Antibody variants against a bacterial PBP family phospholipid-binding protein

The antibody Fv considered here covers a patch of loops and neighbouring strands on its target, a bacterial phospholipid-binding protein of the PBP family. The patch mixes prolines and glycines with lysines, arginines and aspartates. All structures and changes in binding described here are computed, not measured.

Target sequence: MKYPLLLATLLALPLSAQAERFVLESNALSNGKTLSQAQVFNGFGCHGDNQSPQLSWHGAPANTRSFAVTVYDPDAPTGSGWWHWTVFDLPADTQALAAGAGNPGGALPTGAHQGRTDFGTQGFGGACPPVGDKPHRYQFTVWALDVDKLGVDENASGAMVGFFLRAHALASTSITARYGR

Starting design: VH: EVQLVESGGGLVQPGGSLRLSCAASGFTLKDFAMNWVRQAPGKGLEWVGEIKKKSYSYTTHYAESVKGRFTISRDDSKNSLYLQMNSLKTEDTAVYYCARAFVGFGGDEDSDQRKDPWGQGTTVTVSS VL: DIVMTQTPLSLSVTPGQPASISCKSSQSLLDKDGFQDLNWVLQKPGQSPQRLIYEVSKRLSGVPDRFSGSGSGTDFTLKISRVEAEDVGVYYCMQDYTLTTFGQGTKLEIK

A model of the two together, with the target as the first chain:
Amino acid sequence: MKYPLLLATLLALPLSAQAERFVLESNALSNGKTLSQAQVFNGFGCHGDNQSPQLSWHGAPANTRSFAVTVYDPDAPTGSGWWHWTVFDLPADTQALAAGAGNPGGALPTGAHQGRTDFGTQGFGGACPPVGDKPHRYQFTVWALDVDKLGVDENASGAMVGFFLRAHALASTSITARYGR
Amino acid sequence: EVQLVESGGGLVQPGGSLRLSCAASGFTLKDFAMNWVRQAPGKGLEWVGEIKKKSYSYTTHYAESVKGRFTISRDDSKNSLYLQMNSLKTEDTAVYYCARAFVGFGGDEDSDQRKDPWGQGTTVTVSS
Amino acid sequence: DIVMTQTPLSLSVTPGQPASISCKSSQSLLDKDGFQDLNWVLQKPGQSPQRLIYEVSKRLSGVPDRFSGSGSGTDFTLKISRVEAEDVGVYYCMQDYTLTTFGQGTKLEIK
């Protein structure tokens, strides 16, 4: 009587599908690092350049229909943090934002919108934590979404944008930097 | 020049009370959290507690060894920090320092933010 | 409370020789964002304490480059590459990640 050899069939999963994860990168930002003056606000006693950082990403889920980018300070003593930037309705083929994309005259993809920051204006507002605070965290997040359009307009608060992002997120990834003064 | 000067130390009996003061000059106290740190004779440094600034509702935290007996307060209009010490024990005998919370790095335009000011200390002796 | 444990508690060093001080925390100081609030403080004889190192390895202004900090998680080290007479005093590691706690101190003396 012969015992059949049980060949454990390891299904060869597609290597590209298994190896790819959703990653956010920047030439201006790194996890665990301090923001430079380039991303510091110009106002409220801060004298930075207020430039939105260069961002790029890869490894988004294949069914991604749009992207969003947010910048959020959870350490601001407001009861609801501080929303420094919201960008949404970025087309599904978007893989990067150039430095300054969130500034006046910046190059955002056609159809993208920016919400109202907690500074009261649209576009990128840089870091300006209160003098003497322990350095605040600034969370730069890219969101891969299951909708073409988020369903909010350019007057939406950061909290409103954040609510819709979480309702539609397939994945998100972040870089967190710190800044104190 | 940035300075912190403690005062109010002295000799007190166990069970007694004492109030320490810390006067700040050369910087605006209201912008910073503040600490009390103590050092018993021949011993190491021990954190006593902290008080946050107004935007953090002046929240205080204490070391377990002093919780319930010590109270930190501040008067930003007088640029002053206080430590009220009640129900004193012999193990509270120490030099008491006030220290400004350290902000550290952050692209700051004022080198003062990178200073680490401590007072000279004031001595509390709890003895019967 | 996070307990900070230093070794050795005392060092006697010939001038020009290196010194090394170890600090262990009872729980990791590494937060989810990659930050570690670990500091080194020196108290010279008859003086108030002064911070030398913050965020594990960053020197305050005026601190000589012979002082270096390293480590991650629960294990941290202060090194002095060439000890000088002015380096005498007590060295404390100190965490301000959750409240504030000091190590026991390491007394550095010159032989």

HC and LC mark the binder's heavy and light chains, and numbering runs sequentially along each chain rather than by an antibody scheme. The starting design is the first running best.

Problem 1. HC Gly107, in CDR-H3, only grazes target Gln37 and Tyr179. Would the HC G107H variant be predicted to bind less well than the running best?

Solution. No, about as well, and the mutation is not kept. The histidine hydrogen-bonds to target Gln37, but HC Val103 loses its packing against target Gly180 and Arg181. Gain and loss may cancel.

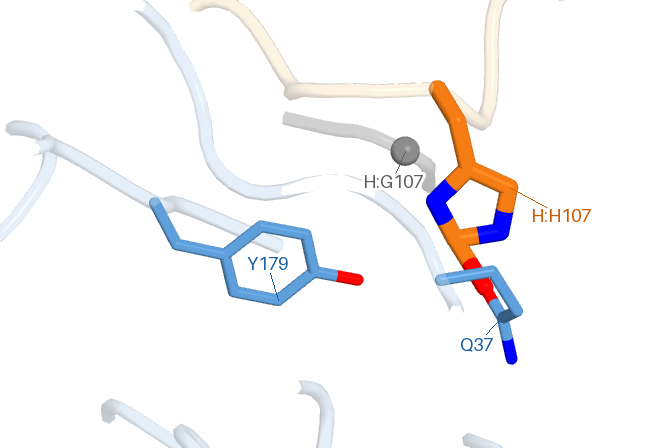
HC G107H beside target Gln37 and Tyr179, with the old side chain in gray, the new in orange and target residues in blue. Only one of the repeated predictions is pictured each time, with dashes for its possible hydrogen bonds; only those that persist from model to model count as bonds in the text.

Problem 2. HC Val103 rests against target Gly132, Gly180 and Arg181. LC Asp33, in CDR-L1, forms a salt bridge with target Arg137 and hydrogen bonds with Thr176 and the Gly32 backbone. How does HC V103N with LC D33W look for binding?

Solution. Very poor: predicted binding deteriorates sharply, and both are dropped. The variant cannot be placed reliably on the target, so its contacts are unknown. Losing a charge pair and making a nonpolar contact polar could both contribute.

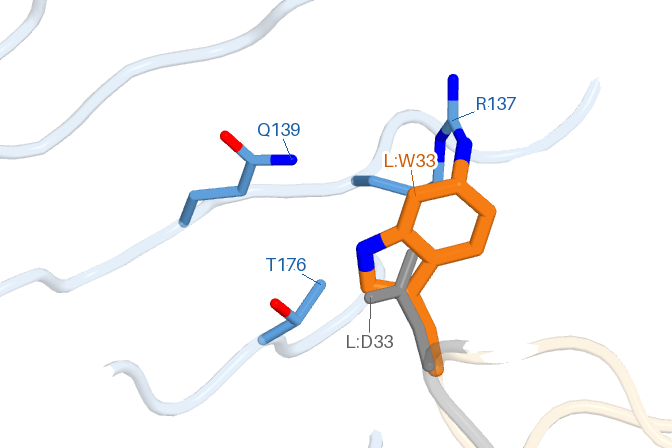
LC D33W with target Arg137, Gln139 and Thr176.

Problem 3. HC Ser55, in CDR-H2, scarcely reaches target Pro77. True or false: relative to the running best, HC S55L would be expected to favor binding.

Solution. True, by a wide margin, and this becomes the running best. The leucine lies against target Pro77 and Pro130, whose rings offer nonpolar surface that a small polar serine covers poorly. That packing apparently outweighs two lost contacts, HC Asp31 with target Val131 and LC Asp96 with target Lys134.

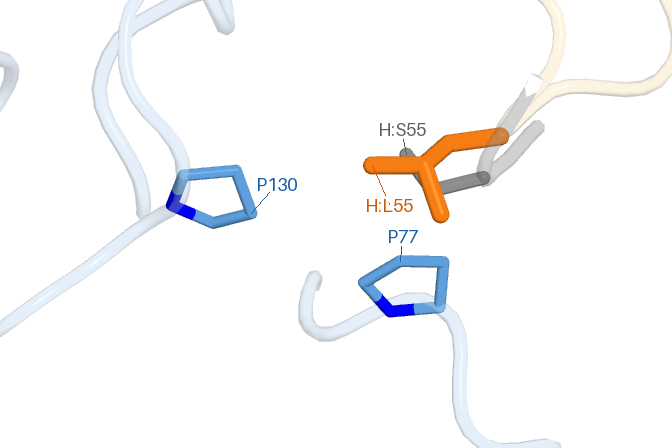
HC S55L with target Pro77 and Pro130.

Problem 4. HC Lys30, in CDR-H1, has no lasting contact with the target. If HC K30S were made, would you call the result a stronger or weaker binder?

Solution. Neither; predicted binding is comparable, and the running best stands. Serine makes no lasting contact either. The two contacts lost in the previous trial return without evident benefit, suggesting that they matter little.

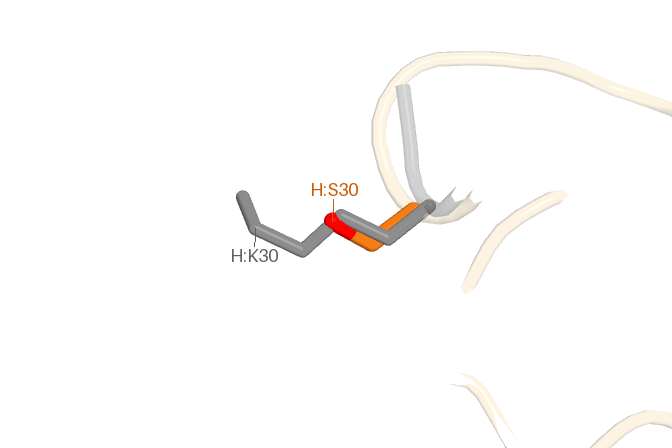
HC K30S, with no target residue near enough to draw.

Problem 5. LC Asp37, in CDR-L1, forms salt bridges with target Lys134 and Arg178. HC Asp31, HC Phe105 and LC Asp96 only brush the target. Imagine a version differing from the running best by HC D31K and F105L plus LC D37Y and D96Q. How would its affinity compare?

Solution. Its predicted affinity is far lower, and nothing is kept. LC Tyr37 touches both basic residues and hydrogen-bonds to target Arg178, but offers no negative charge. The other new side chains remain marginal. The lost salt bridges are the likeliest cause, though the trial does not isolate them.

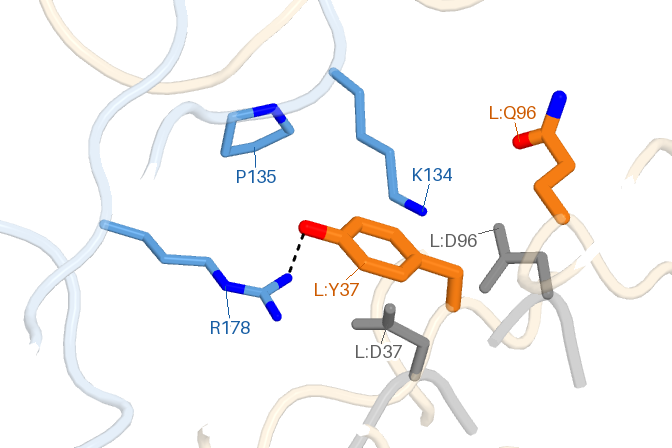
LC D37Y and D96Q with target Lys134, Pro135 and Arg178.

Problem 6. HC Gln113, in CDR-H3, leans on target Arg181, while HC Leu29, HC Lys30 and LC Thr100 make no steady target contact. Would a variant with HC L29F, K30S and Q113T plus LC T100I bind less well than the running best?

Solution. No, it is predicted to bind better, and all four are carried forward. HC Thr113 still meets target Arg181, the other three stay off the target, and LC Asp96 regains a backbone hydrogen bond with target Lys134. That bond also returned with HC K30S alone, to no benefit, so the contacts do not explain the gain.

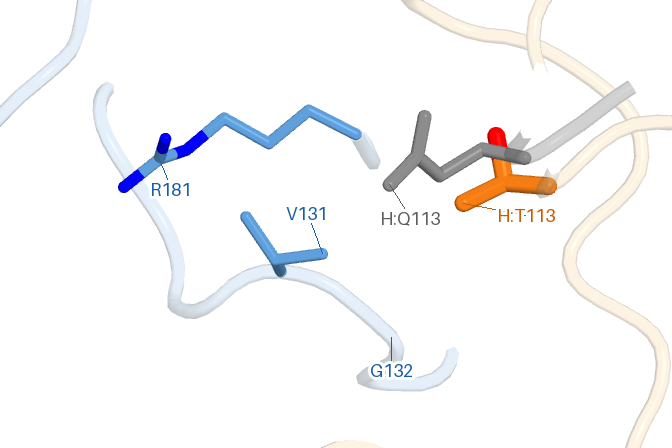
HC Q113T with target Val131, Gly132 and Arg181.

Problem 7. In CDR-H2, HC Lys53 pairs with target Asp133 and bonds to the Val131 backbone, while HC Tyr56 covers target Pro77 and hydrogen-bonds to Asp133 and His136. LC Gly34 skims target Gly32, and LC Asp37 holds its salt bridges. How do HC K53Y and Y56R with LC G34T and D37Q look for binding?

Solution. Poor; modelled binding deteriorates greatly, and the set is discarded. HC Tyr53 hydrogen-bonds to target Asp133, and HC Arg56 takes over the salt bridge to it. LC Thr34 grazes target Asn31, while LC Gln37 hardly reaches target Lys134 and Arg178. Losing the charge at LC 37 is again plausible as a cause, but the rearranged CDR-H2 contacts may also cost.

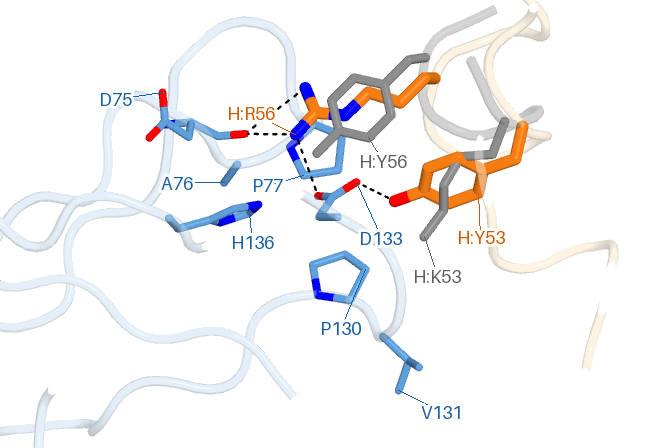
HC Y56R and K53Y with target residues including Asp75, Pro77, Pro130, Asp133 and His136.

Problem 8. HC Phe105 contacts target Thr34 and Pro135, and HC Thr113 meets target Arg181. LC Asp33 bonds to target Gly32 and Thr176, while LC Phe35 spans target Gly32, Thr176, Ala177 and Arg178. True or false: HC F105L and T113M with LC D33T and F35I would favor binding.

Solution. False; they are predicted to disfavor it and are not kept. LC Thr33 touches target Thr176 without the hydrogen bonds, and LC Ile35 reaches only target Gly32 and Arg178. HC Leu105 makes faint contact, and HC Met113 none that lasts. The penalty probably reflects thinner contact at several sites.

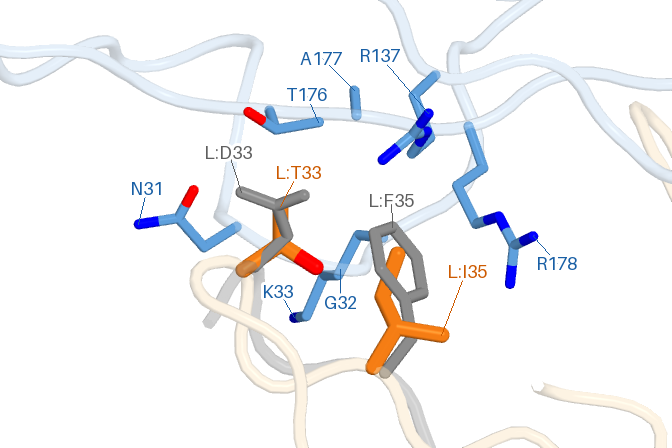
LC F35I and D33T with target residues including Gly32, Arg137, Thr176, Ala177 and Arg178.

Problem 9. HC Leu55 sits against target Pro77 and Pro130. If HC L55S were made, would you expect a stronger or weaker binder?

Solution. Weaker, by prediction, so leucine stays. Serine loses target Pro130 and only just reaches Pro77. This agrees with the third trial and supports the value of covering the prolines.

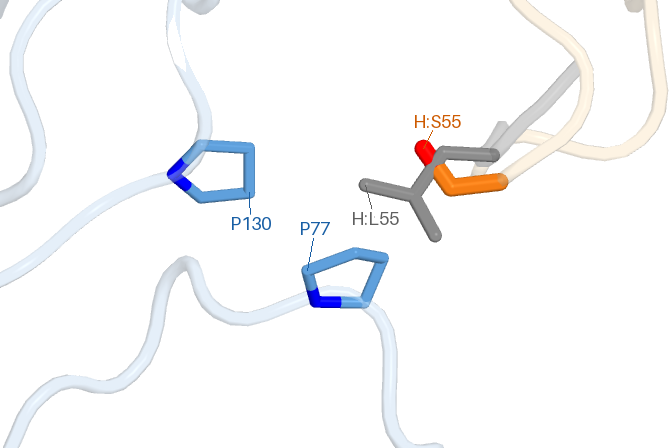
HC L55S with target Pro77 and Pro130.

Problem 10. HC Tyr56 engages target Pro77, Asp133 and His136, and LC Asp37 pairs with target Lys134 and Arg178. Imagine a version differing only by HC Y56W and LC D37W. How would its affinity compare?

Solution. Computed affinity is much lower, and neither is retained. HC Trp56 keeps target Pro77 and a bond to Asp133 but loses His136. LC Trp37 merely rests on target Lys134, and neighbouring LC Asp33 and Phe35 also lose contacts. A bulky neutral ring probably suits this basic site badly, although either mutation could contribute.

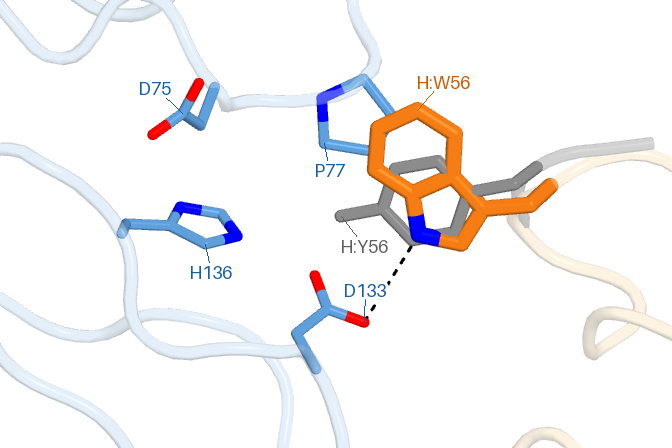
HC Y56W with target Asp75, Pro77, Asp133 and His136.

Problem 11. In CDR-H3, HC Phe105 lies on target Thr34 and Pro135, and HC Thr113 on target Arg181. Would the variant with HC F105M and T113L bind less well than the running best?

Solution. No, it is predicted to bind better and becomes the running best. HC Leu113 packs against target Arg181, while HC Met105 only brushes target Gly180. Leucine may fit the arginine's hydrocarbon stem better, but the contacts show no clear gain, and neither mutation is tested alone.

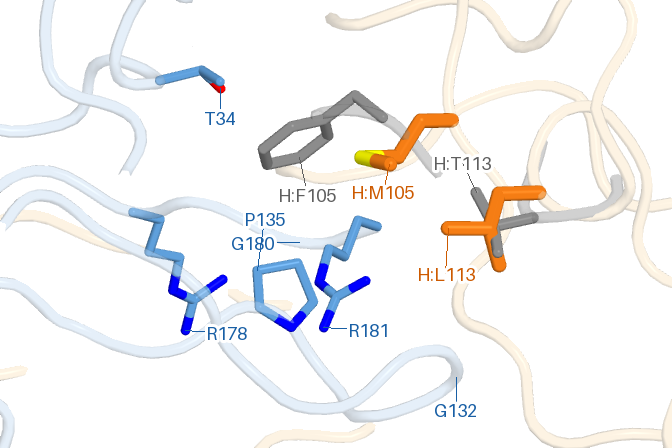
HC T113L and F105M with target residues including Thr34, Pro135, Gly180 and Arg181.

Problem 12. LC Phe35 stretches across target Gly32, Thr176, Ala177 and Arg178. How does LC F35D look for binding?

Solution. Poor, with a large predicted loss, so phenylalanine stays. Aspartate gains a salt bridge to target Arg178 but gives up Gly32, Thr176 and Ala177. An extra charge pair apparently cannot replace the ring's broad coverage, perhaps because LC Asp37 and Glu55 already serve that arginine.

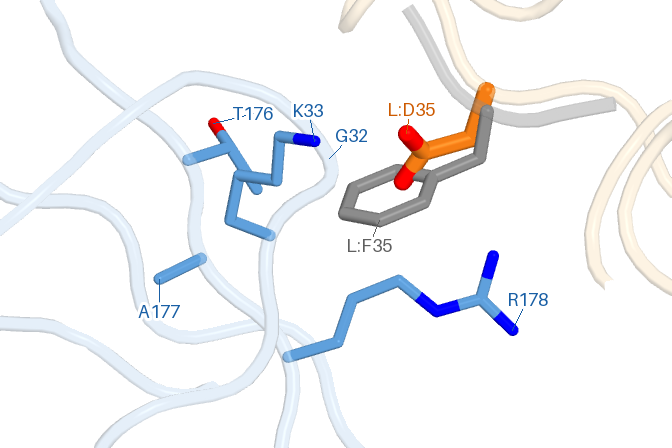
LC F35D with target Gly32, Lys33, Thr176, Ala177 and Arg178.

Problem 13. HC Asp31 now touches target Val131, HC Tyr56 covers target Pro77 and bonds to Asp133, HC Met105 skims target Gly180, and LC Asp37 keeps its salt bridges. True or false: HC D31H, Y56F and M105N with LC D37Q would favor binding.

Solution. False; they strongly disfavor predicted binding and are dropped. No dependable bound arrangement emerges. Removing the hydroxyl of HC Tyr56 and the charge of LC Asp37 may be responsible, but the effects cannot be separated.

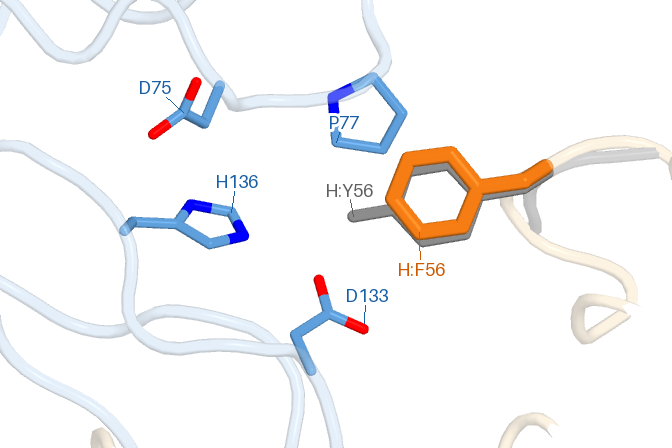
HC Y56F, laid onto the earlier design's pose, with target Asp75, Pro77, Asp133 and His136.

Problem 14. HC Phe32, in CDR-H1, rests on target Gly132. HC Tyr56 engages target Pro77 and Asp133, and LC Phe35 and Asp37 hold their contacts around target Arg178. If HC F32E and Y56W plus LC F35Q and D37S were made, would you call the result stronger or weaker?

Solution. Far weaker in the prediction, and the running best stands. The variant's placement is too uncertain to read contacts from. Replacing two packing rings with polar side chains while removing a paired charge probably strips away too much.

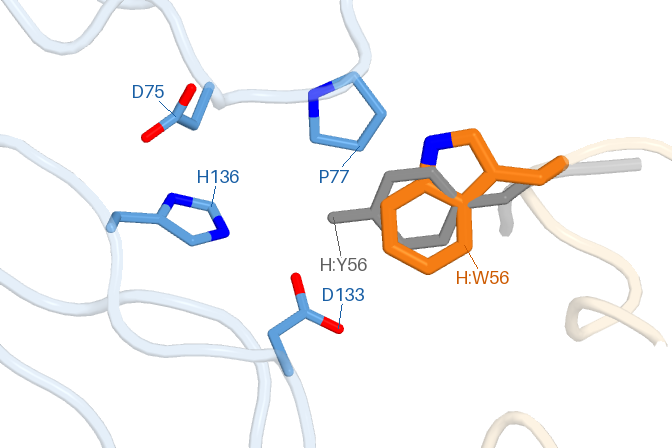
HC Y56W, laid onto the earlier design's pose, with target Asp75, Pro77, Asp133 and His136.

Problem 15. HC Phe32 lies against target Gly132. Imagine a version differing only by HC F32Y. How would its affinity compare?

Solution. Predicted affinity is roughly unchanged, and phenylalanine is kept. Tyrosine covers the same glycine, suggesting that either ring serves. Elsewhere, HC Val103 gains contact with target Asp133 and HC Leu113 loses target Arg181.

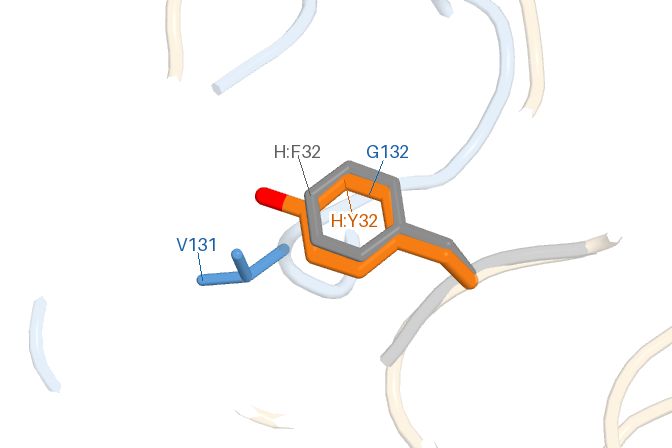
HC F32Y with target Val131 and Gly132.

The overall best is the design from trial 11, which is predicted to bind far better than the start and has a confidently modelled interface. It carries HC L29F, K30S, S55L, F105M and Q113L, plus LC T100I.

Final design: VH: EVQLVESGGGLVQPGGSLRLSCAASGFTFSDFAMNWVRQAPGKGLEWVGEIKKKLYSYTTHYAESVKGRFTISRDDSKNSLYLQMNSLKTEDTAVYYCARAFVGMGGDEDSDLRKDPWGQGTTVTVSS VL: DIVMTQTPLSLSVTPGQPASISCKSSQSLLDKDGFQDLNWVLQKPGQSPQRLIYEVSKRLSGVPDRFSGSGSGTDFTLKISRVEAEDVGVYYCMQDYTLITFGQGTKLEIK

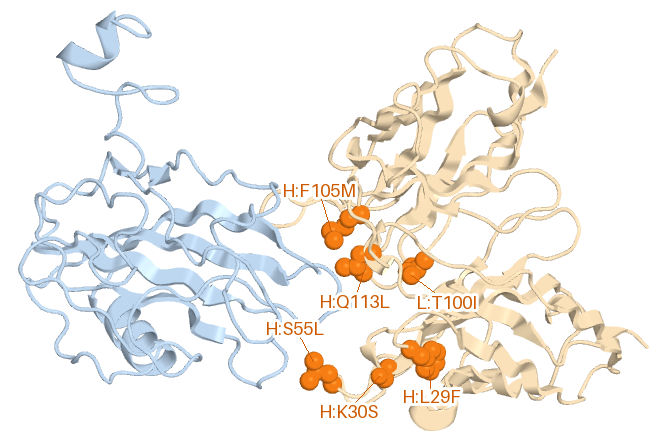
The final complex, with the target in pale blue, the binder in pale orange and side chains that differ from the start as orange spheres.

The predictions most clearly favor two nonpolar contacts, each tested by single mutation: leucine at HC 55 against target Pro77 and Pro130, and phenylalanine at LC 35 across target Gly32 and Thr176 to Arg178. At HC 32, either phenylalanine or tyrosine can cover target Gly132. HC Met105 and Leu113 are favored as a pair, with the leucine against target Arg181.

Around this packing, the predictions favor complementary charges and hydrogen bonds. LC Asp37 pairs with target Lys134 and Arg178, LC Asp33 with target Arg137, and HC Lys53 and Tyr56 engage target Asp133. The evidence here comes from combined mutations, though every variant lacking LC Asp37 fares far worse. The changes to avoid are replacing these acids with neutral residues, shrinking the side chain over the prolines, and trading broad aromatic packing for another salt bridge.